Biochemist: The target is 3-hydroxyisobutyryl-CoA hydrolase from Lactobacillales: MTDSVVLYEEKNQIAYITINRPKALNAINHDVIAGLEQAFKQASDDDSVKGIVIQGSGEKAFVAGADLKFFVENVKAKTVDKIVDFTRQGHELLRDLETSKKPTIAVVDGLSLGGGSELALACQYIIATDKGSFGFPESGLGIYPGYGGLLRTNKFVGPELTKYYGLTGENISAADASEMGIVDALVPADEVEKTIEKLVAQGVPADKYQAHPLADKYQEMVTAFKAENIEHTLAGQAVEGVSPEFAAKVAKKVGYKSPNSVKVIQELVDAQTPASIDEGIQIELGQLSSMFGNPEAEEGLNAVIEGRRPDFSAFK

The starting minibinder is: MTEEEKEEEKEKEDFKTAKVILQIIYMFAEYNWEENRDDNYKDIAQQAKDMVEGKKTDDDGLKWAKKN

A model of the two together, with the target as the first chain:
Amino acid sequence: MTDSVVLYEEKNQIAYITINRPKALNAINHDVIAGLEQAFKQASDDDSVKGIVIQGSGEKAFVAGADLKFFVENVKAKTVDKIVDFTRQGHELLRDLETSKKPTIAVVDGLSLGGGSELALACQYIIATDKGSFGFPESGLGIYPGYGGLLRTNKFVGPELTKYYGLTGENISAADASEMGIVDALVPADEVEKTIEKLVAQGVPADKYQAHPLADKYQEMVTAFKAENIEHTLAGQAVEGVSPEFAAKVAKKVGYKSPNSVKVIQELVDAQTPASIDEGIQIELGQLSSMFGNPEAEEGLNAVIEGRRPDFSAFK
Amino acid sequence: MTEEEKEEEKEKEDFKTAKVILQIIYMFAEYNWEENRDDNYKDIAQQAKDMVEGKKTDDDGLKWAKKN
Repeated sequence: MTDSVVLYEEKNQIAYITINRPKALNAINHDVIAGLEQAFKQASDDDSVKGIVIQGSGEKAFVAGADLKFFVENVKAKTVDKIVDFTRQGHELLRDLETSKKPTIAVVDGLSLGGGSELALACQYIIATDKGSFGFPESGLGIYPGYGGLLRTNKFVGPELTKYYGLTGENISAADASEMGIVDALVPADEVEKTIEKLVAQGVPADKYQAHPLADKYQEMVTAFKAENIEHTLAGQAVEGVSPEFAAKVAKKVGYKSPNSVKVIQELVDAQTPASIDEGIQIELGQLSSMFGNPEAEEGLNAVIEGRRPDFSAFK
Repeated sequence: MTEEEKEEEKEKEDFKTAKVILQIIYMFAEYNWEENRDDNYKDIAQQAKDMVEGKKTDDDGLKWAKKN
């Protein structure tokens, strides 16, 4: 018997919604989105449910991104409007999770990347274990995080760190995500269930994005990625307060990325910094047709499907 | 299609999806730095490869290997 791609279980007045494609690393496709929509509506409408958990099945991944088959097909077919429609549907689901009248909790106890990290960020609370991580690899694929990853990260940590992680694609460990205020509880695996119960009892957070002071260890990244410095940093040039070794590493990491993605990600982060979440969603939705119509998106997506590295040298 | 044929087709598609995701992880581990010989990235890349191939892996997250 084929199991559903989204499982629903109520236990102790908590709805556990489980993405169940472990052999596909729980990648998001149309069936996952539809299953999440149905499960979330069921949990929201059920008066016996006091909190809602989003988790992944298996031990390797929470959710390791979106299933790229659909995106590749529609880039090749020049039907990017289908990509925009699907992405809008996902945004509506994620915003419903974020604005839920019942607490929503992501349990990031494994790999999360791209759309998976974005799903977690849309929940009102995040619990992580030390196997959890977050990452936005999209700049290396000729695209950008399309489910609000830049937008929501920016609300937590500001535009400078958001540009750092969005441009470099560097993973955010569970420990760093906790220190940055993204993860609400970093706990051992055997404490996850009681932590869920605690957060449900607390209810919907008063301010999901309440200011969280950044530790000193992030200050070099912040300085390097300020608006007045970022062009020099990406060129590997001298910046006051930034070591030459750090600037050289950043310039190299970003130098392998899509030039168009690097440009558009900076523009999105800047435009989204003063925006509300709802405004920020519309800002990034408005760039999707241009992004997926760009030859760099076609190169990045084709390369990974073909099992080769993207080559952006012709676009520089 | 029979239920067995549907399950076989789903498994084939799931493997294709997983391989693409792990290819992305493996390639980005190689692209993200060259001068830090970070053993954790090497382990992430190996674990990603092992996950695609169905081998037992360490649950400690993503690791990768890159040499110049």

Structural biologist: All structures and binding outcomes here are predicted, not measured.

Biochemist: Is the A65L candidate predicted to improve on the starting binder?

Structural biologist: Yes, greatly, and it becomes the baseline. The alanine in helix 3 has no steady target contact, whereas leucine reaches the target's K23 and L25, probably burying more nonpolar surface. Binder N40 also gains hydrogen bonds to the target backbone at K60 and K131.

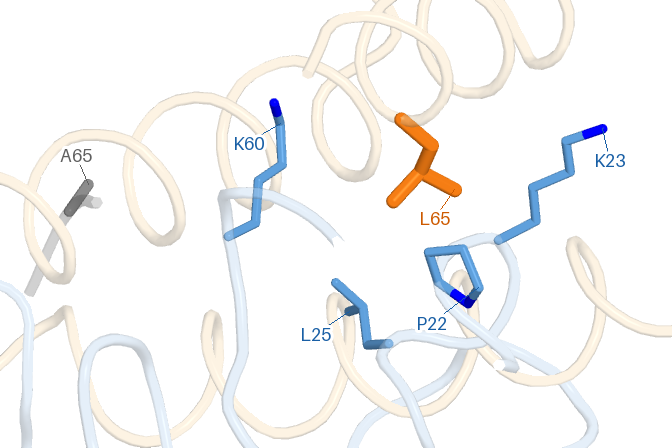
A65L, old side chain gray and new orange, with target P22, K23, L25 and K60 in blue. Each close-up shows one of several predicted models, with close polar atoms joined by dashes; only those that persist from model to model count as bonds in the text.

Biochemist: Is binding lost with Y41N?

Structural biologist: No, it's predicted to be preserved. The helix 2 tyrosine rests against target L111 and N171, while asparagine only grazes the loop at K131. The ring seems dispensable, but the baseline stays.

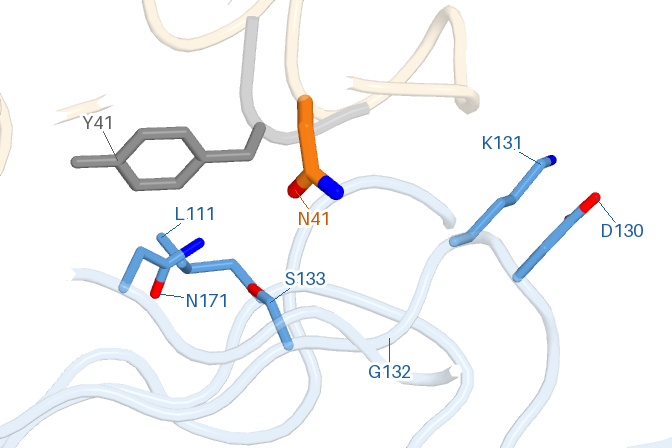
Y41N with target L111, K131 and N171.

Biochemist: Does Y31K bind more tightly or more loosely than the baseline?

Structural biologist: Neither; it's expected to bind about as well. This helix 1 tyrosine only skims target K253 and K257, and lysine finds no steady partner, so little seems at stake.

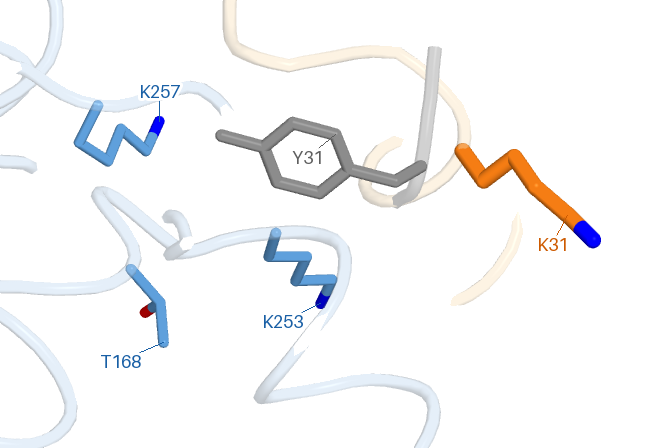
Y31K with target T168, K253 and K257.

Biochemist: Does E7A/L22Q bring stronger binding?

Structural biologist: No, predicted binding weakens sharply. In helix 1, alanine gives up a faint contact with target M1, and glutamine loses most of leucine's packing against target L25. A polar group probably suits that hydrophobic spot poorly, though neither mutation is tested alone.

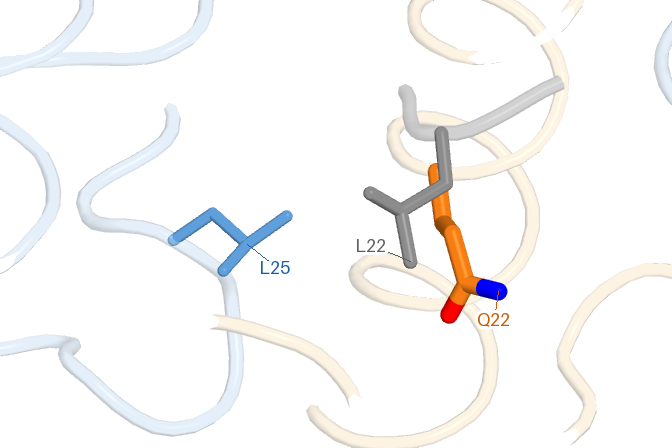
L22Q with target L25.

Biochemist: How should Y41D rank against the baseline?

Structural biologist: Level with it, as modelled. Aspartate abandons target L111 and N171 and only brushes K131, again suggesting that the tyrosine's packing is optional.

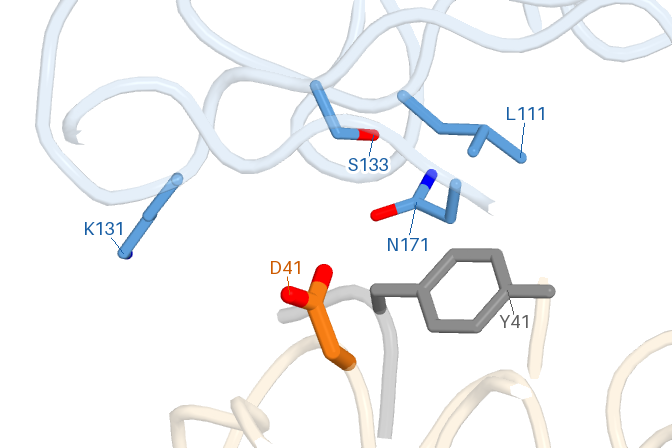
Y41D with target L111, K131 and N171.

Biochemist: Is E30K/W64F predicted to be an improvement?

Structural biologist: No, a large step backward. Lysine in helix 1 replaces a salt bridge to target R309 with a like charge. Phenylalanine in helix 3 loses tryptophan's packing and backbone hydrogen bond with target K60. Either mutation could be responsible.

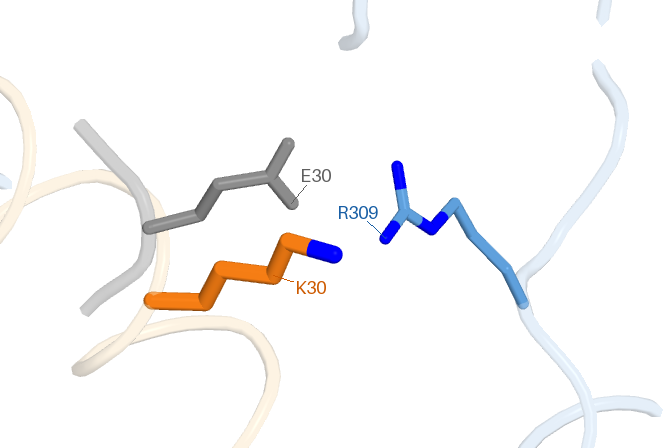
E30K with target R309.

Biochemist: Is binding lost with K10M/I21M?

Structural biologist: Yes, computed binding declines steeply. In helix 1, position 10 trades a marginal contact with target D3 for packing against T2. Position 21 keeps target A64 but leaves L25 for A27 and G65. Branched isoleucine may fit better there, though the two mutations' effects can't be separated.

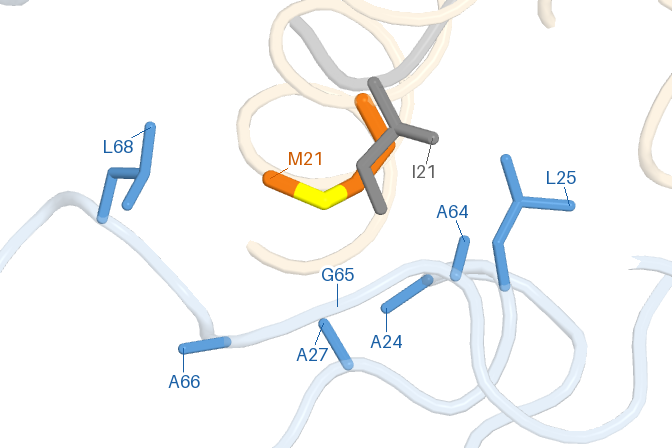
I21M with target L25, A27, A64 and G65.

Biochemist: Does W33D/G61Y bind more tightly or more loosely?

Structural biologist: More tightly, by prediction, and both mutations join the baseline. Neither old residue has a steady target contact. The loop aspartate forms salt bridges with target K249 and K253, plus a backbone hydrogen bond to E170 despite their like charges. The helix 3 tyrosine hydrogen-bonds to the backbone of target K23. Either or both may help.

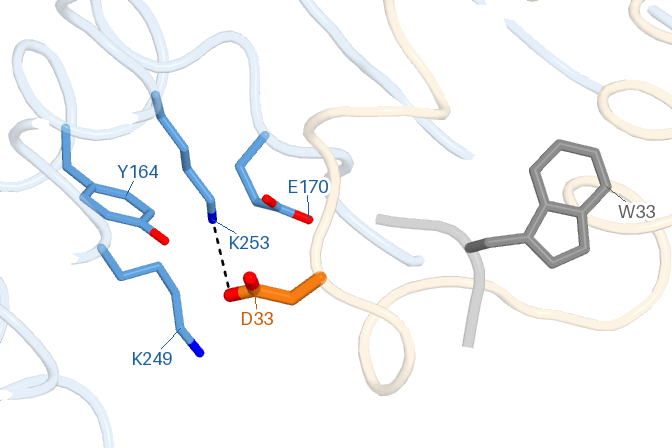
W33D with target E170, K249 and K253.

Biochemist: Does Y41R strengthen binding?

Structural biologist: No, modelled binding weakens. Tyrosine's packing against target L111 and N171 gives way to glancing contacts with N171 and S173. Asparagine and aspartate shed that packing harmlessly on the earlier baseline, so I suspect arginine's length, or its positive charge near target K131.

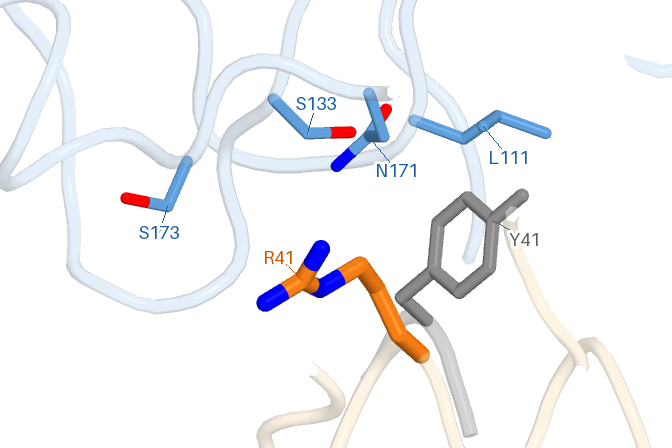
Y41R with target L111, N171 and S173.

Biochemist: Where does F28E/L65A rank?

Structural biologist: Level with the baseline in the predictions, so it isn't kept. In helix 1, phenylalanine lies against target F136, P137 and G169; glutamate retains P137 and adds a salt bridge to K257. Alanine gives up leucine's contact with target K23. A gain may be offsetting a loss.

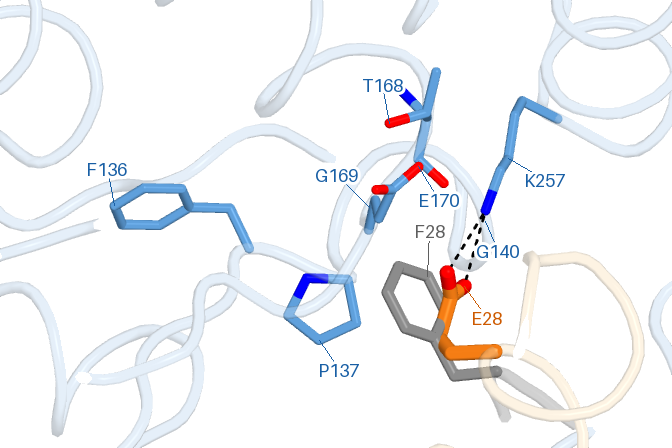
F28E with target F136, P137, G169 and K257.

Biochemist: Is N40D expected to improve on the baseline?

Structural biologist: No, it's a big step backward. The helix 2 asparagine hydrogen-bonds to the target backbone at K60 and K131. Aspartate gains a salt bridge to K131 but loses both bonds, probably because a carboxylate cannot donate hydrogen bonds to backbone carbonyls as an amide can.

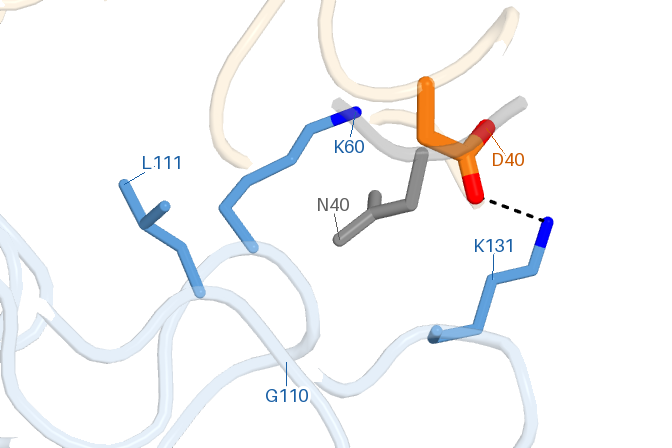
N40D with target K60 and K131.

Biochemist: Is binding lost with F28N/N32G?

Structural biologist: No, predicted binding holds, and the baseline stands. Asparagine at 28 leaves target F136 but keeps P137 and G169, adding a hydrogen bond to the latter's backbone. Glycine in the loop gives up packing against target E170 and N171. The new bond might compensate.

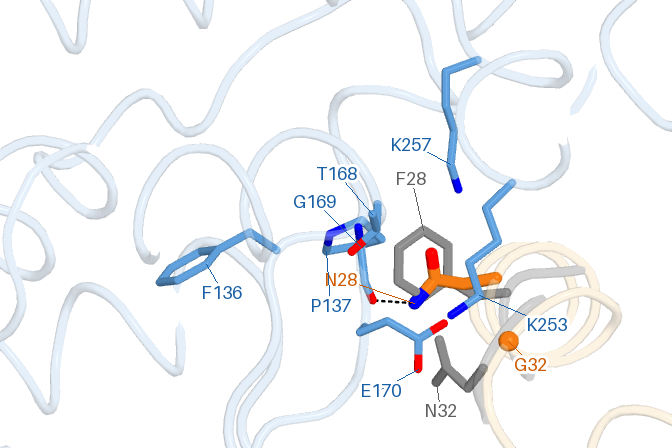
F28N/N32G with target P137, G169, E170 and N171.

Biochemist: Does N40W/W64Q tighten or loosen binding?

Structural biologist: It's computed to loosen it greatly. Tryptophan at 40 lies against target K60 and K131 without asparagine's hydrogen bonds, while glutamine at 64 loses the backbone hydrogen bond and most packing with target K60. Both losses plausibly matter.

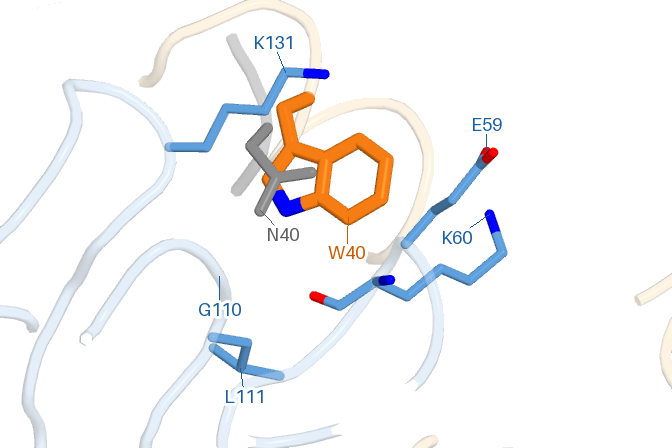
N40W with target K60 and K131.

Biochemist: Does E11A/F28E bring stronger binding?

Structural biologist: Yes, stronger binding is predicted, making this the baseline. Alanine in helix 1 drops a salt bridge to target K23. Glutamate at 28 again keeps target P137 and exchanges the ring's other contacts for a salt bridge to K257. That pairing may help, but no candidate isolates it.

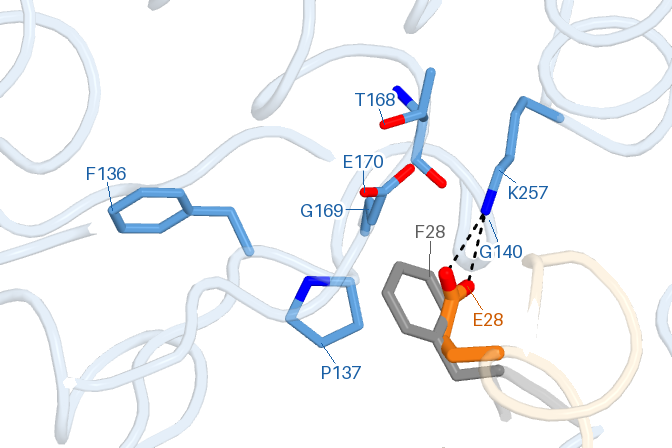
F28E with target P137, G169 and K257.

Biochemist: How does D38T rank?

Structural biologist: Level with the baseline, as computed. The loop aspartate skirts target D130 to S133 and N171, while threonine settles against S173 with no evident benefit.

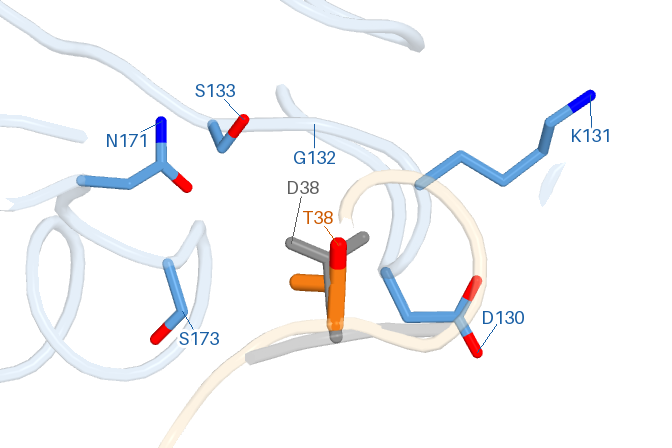
D38T with target K131, N171 and S173.

Biochemist: Is N68Y a predicted improvement?

Structural biologist: No, roughly equal. At the binder's C-terminus, both side chains scarcely reach target E59, so the position appears peripheral.

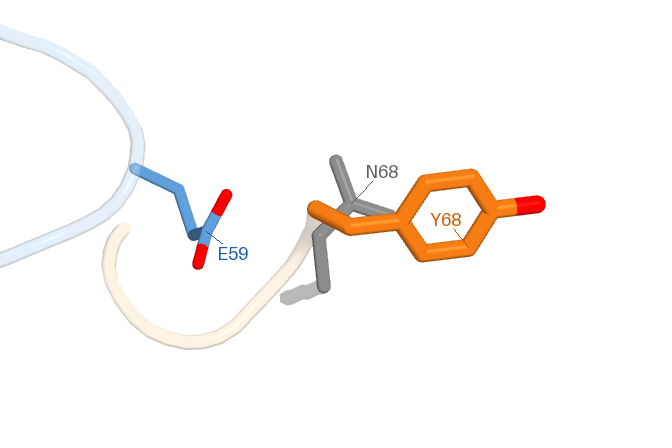
N68Y with target E59.

Biochemist: Is binding lost with W64D/L65Y?

Structural biologist: Yes, it's expected to decline. Aspartate loses tryptophan's packing and backbone hydrogen bond with target K60. Tyrosine preserves leucine's contact with target K23 and adds a backbone hydrogen bond, but binder Y61 and L62 lose their hold on that lysine. Either mutation could contribute.

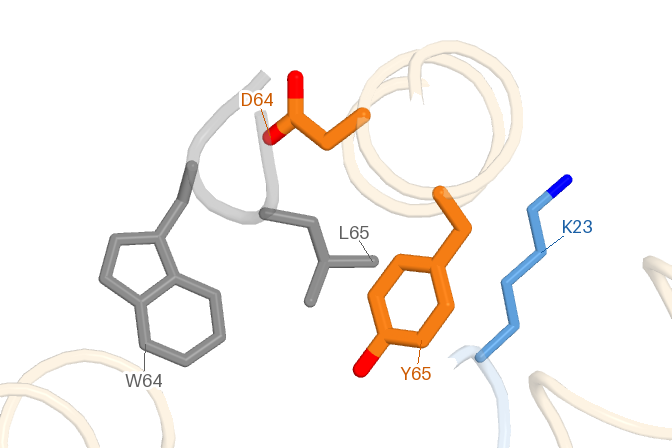
W64D/L65Y with target K23.

Biochemist: Which candidate is best overall?

Structural biologist: The one carrying E11A/F28E/W33D/G61Y/A65L, predicted to bind far better than the start: MTEEEKEEEKAKEDFKTAKVILQIIYMEAEYNDEENRDDNYKDIAQQAKDMVEGKKTDDDYLKWLKKN

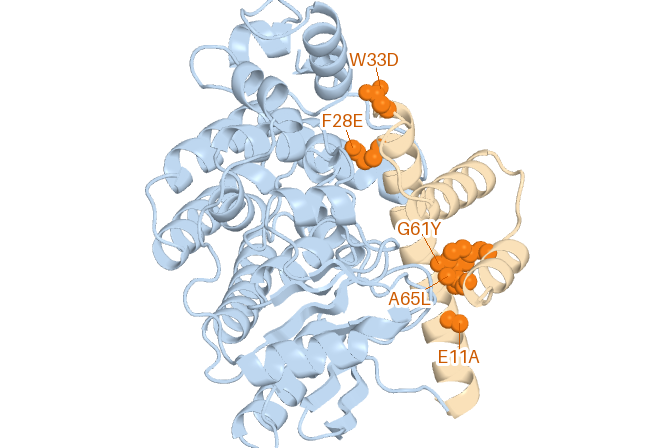
The final complex, target pale blue and binder pale orange, with side chains changed from the start as orange spheres.

Biochemist: What does this target want from a binder?

Structural biologist: The predictions favor a hydrophobic face on helix 1, with V20, I21, I24, I25 and M27 covering target residues including L25, L113, P137 and V304. Around it, they favor acidic side chains opposite basic ones: binder E13, D14, E28, E30 and D33 pair with target K69, R21, K257, R309 and K253, respectively. In helix 2, they favor an amide at 40 that bonds to the target backbone. In helix 3, they favor large side chains, with Y61 and L65 at target K23 and W64 at target K60.

They disfavor aspartate at binder position 40 and arginine at 41. Replacing I21, L22, E30 or W64 also looks risky, though that evidence comes only from paired mutations. Binder positions 31, 38 and 68 tolerate the changes tried.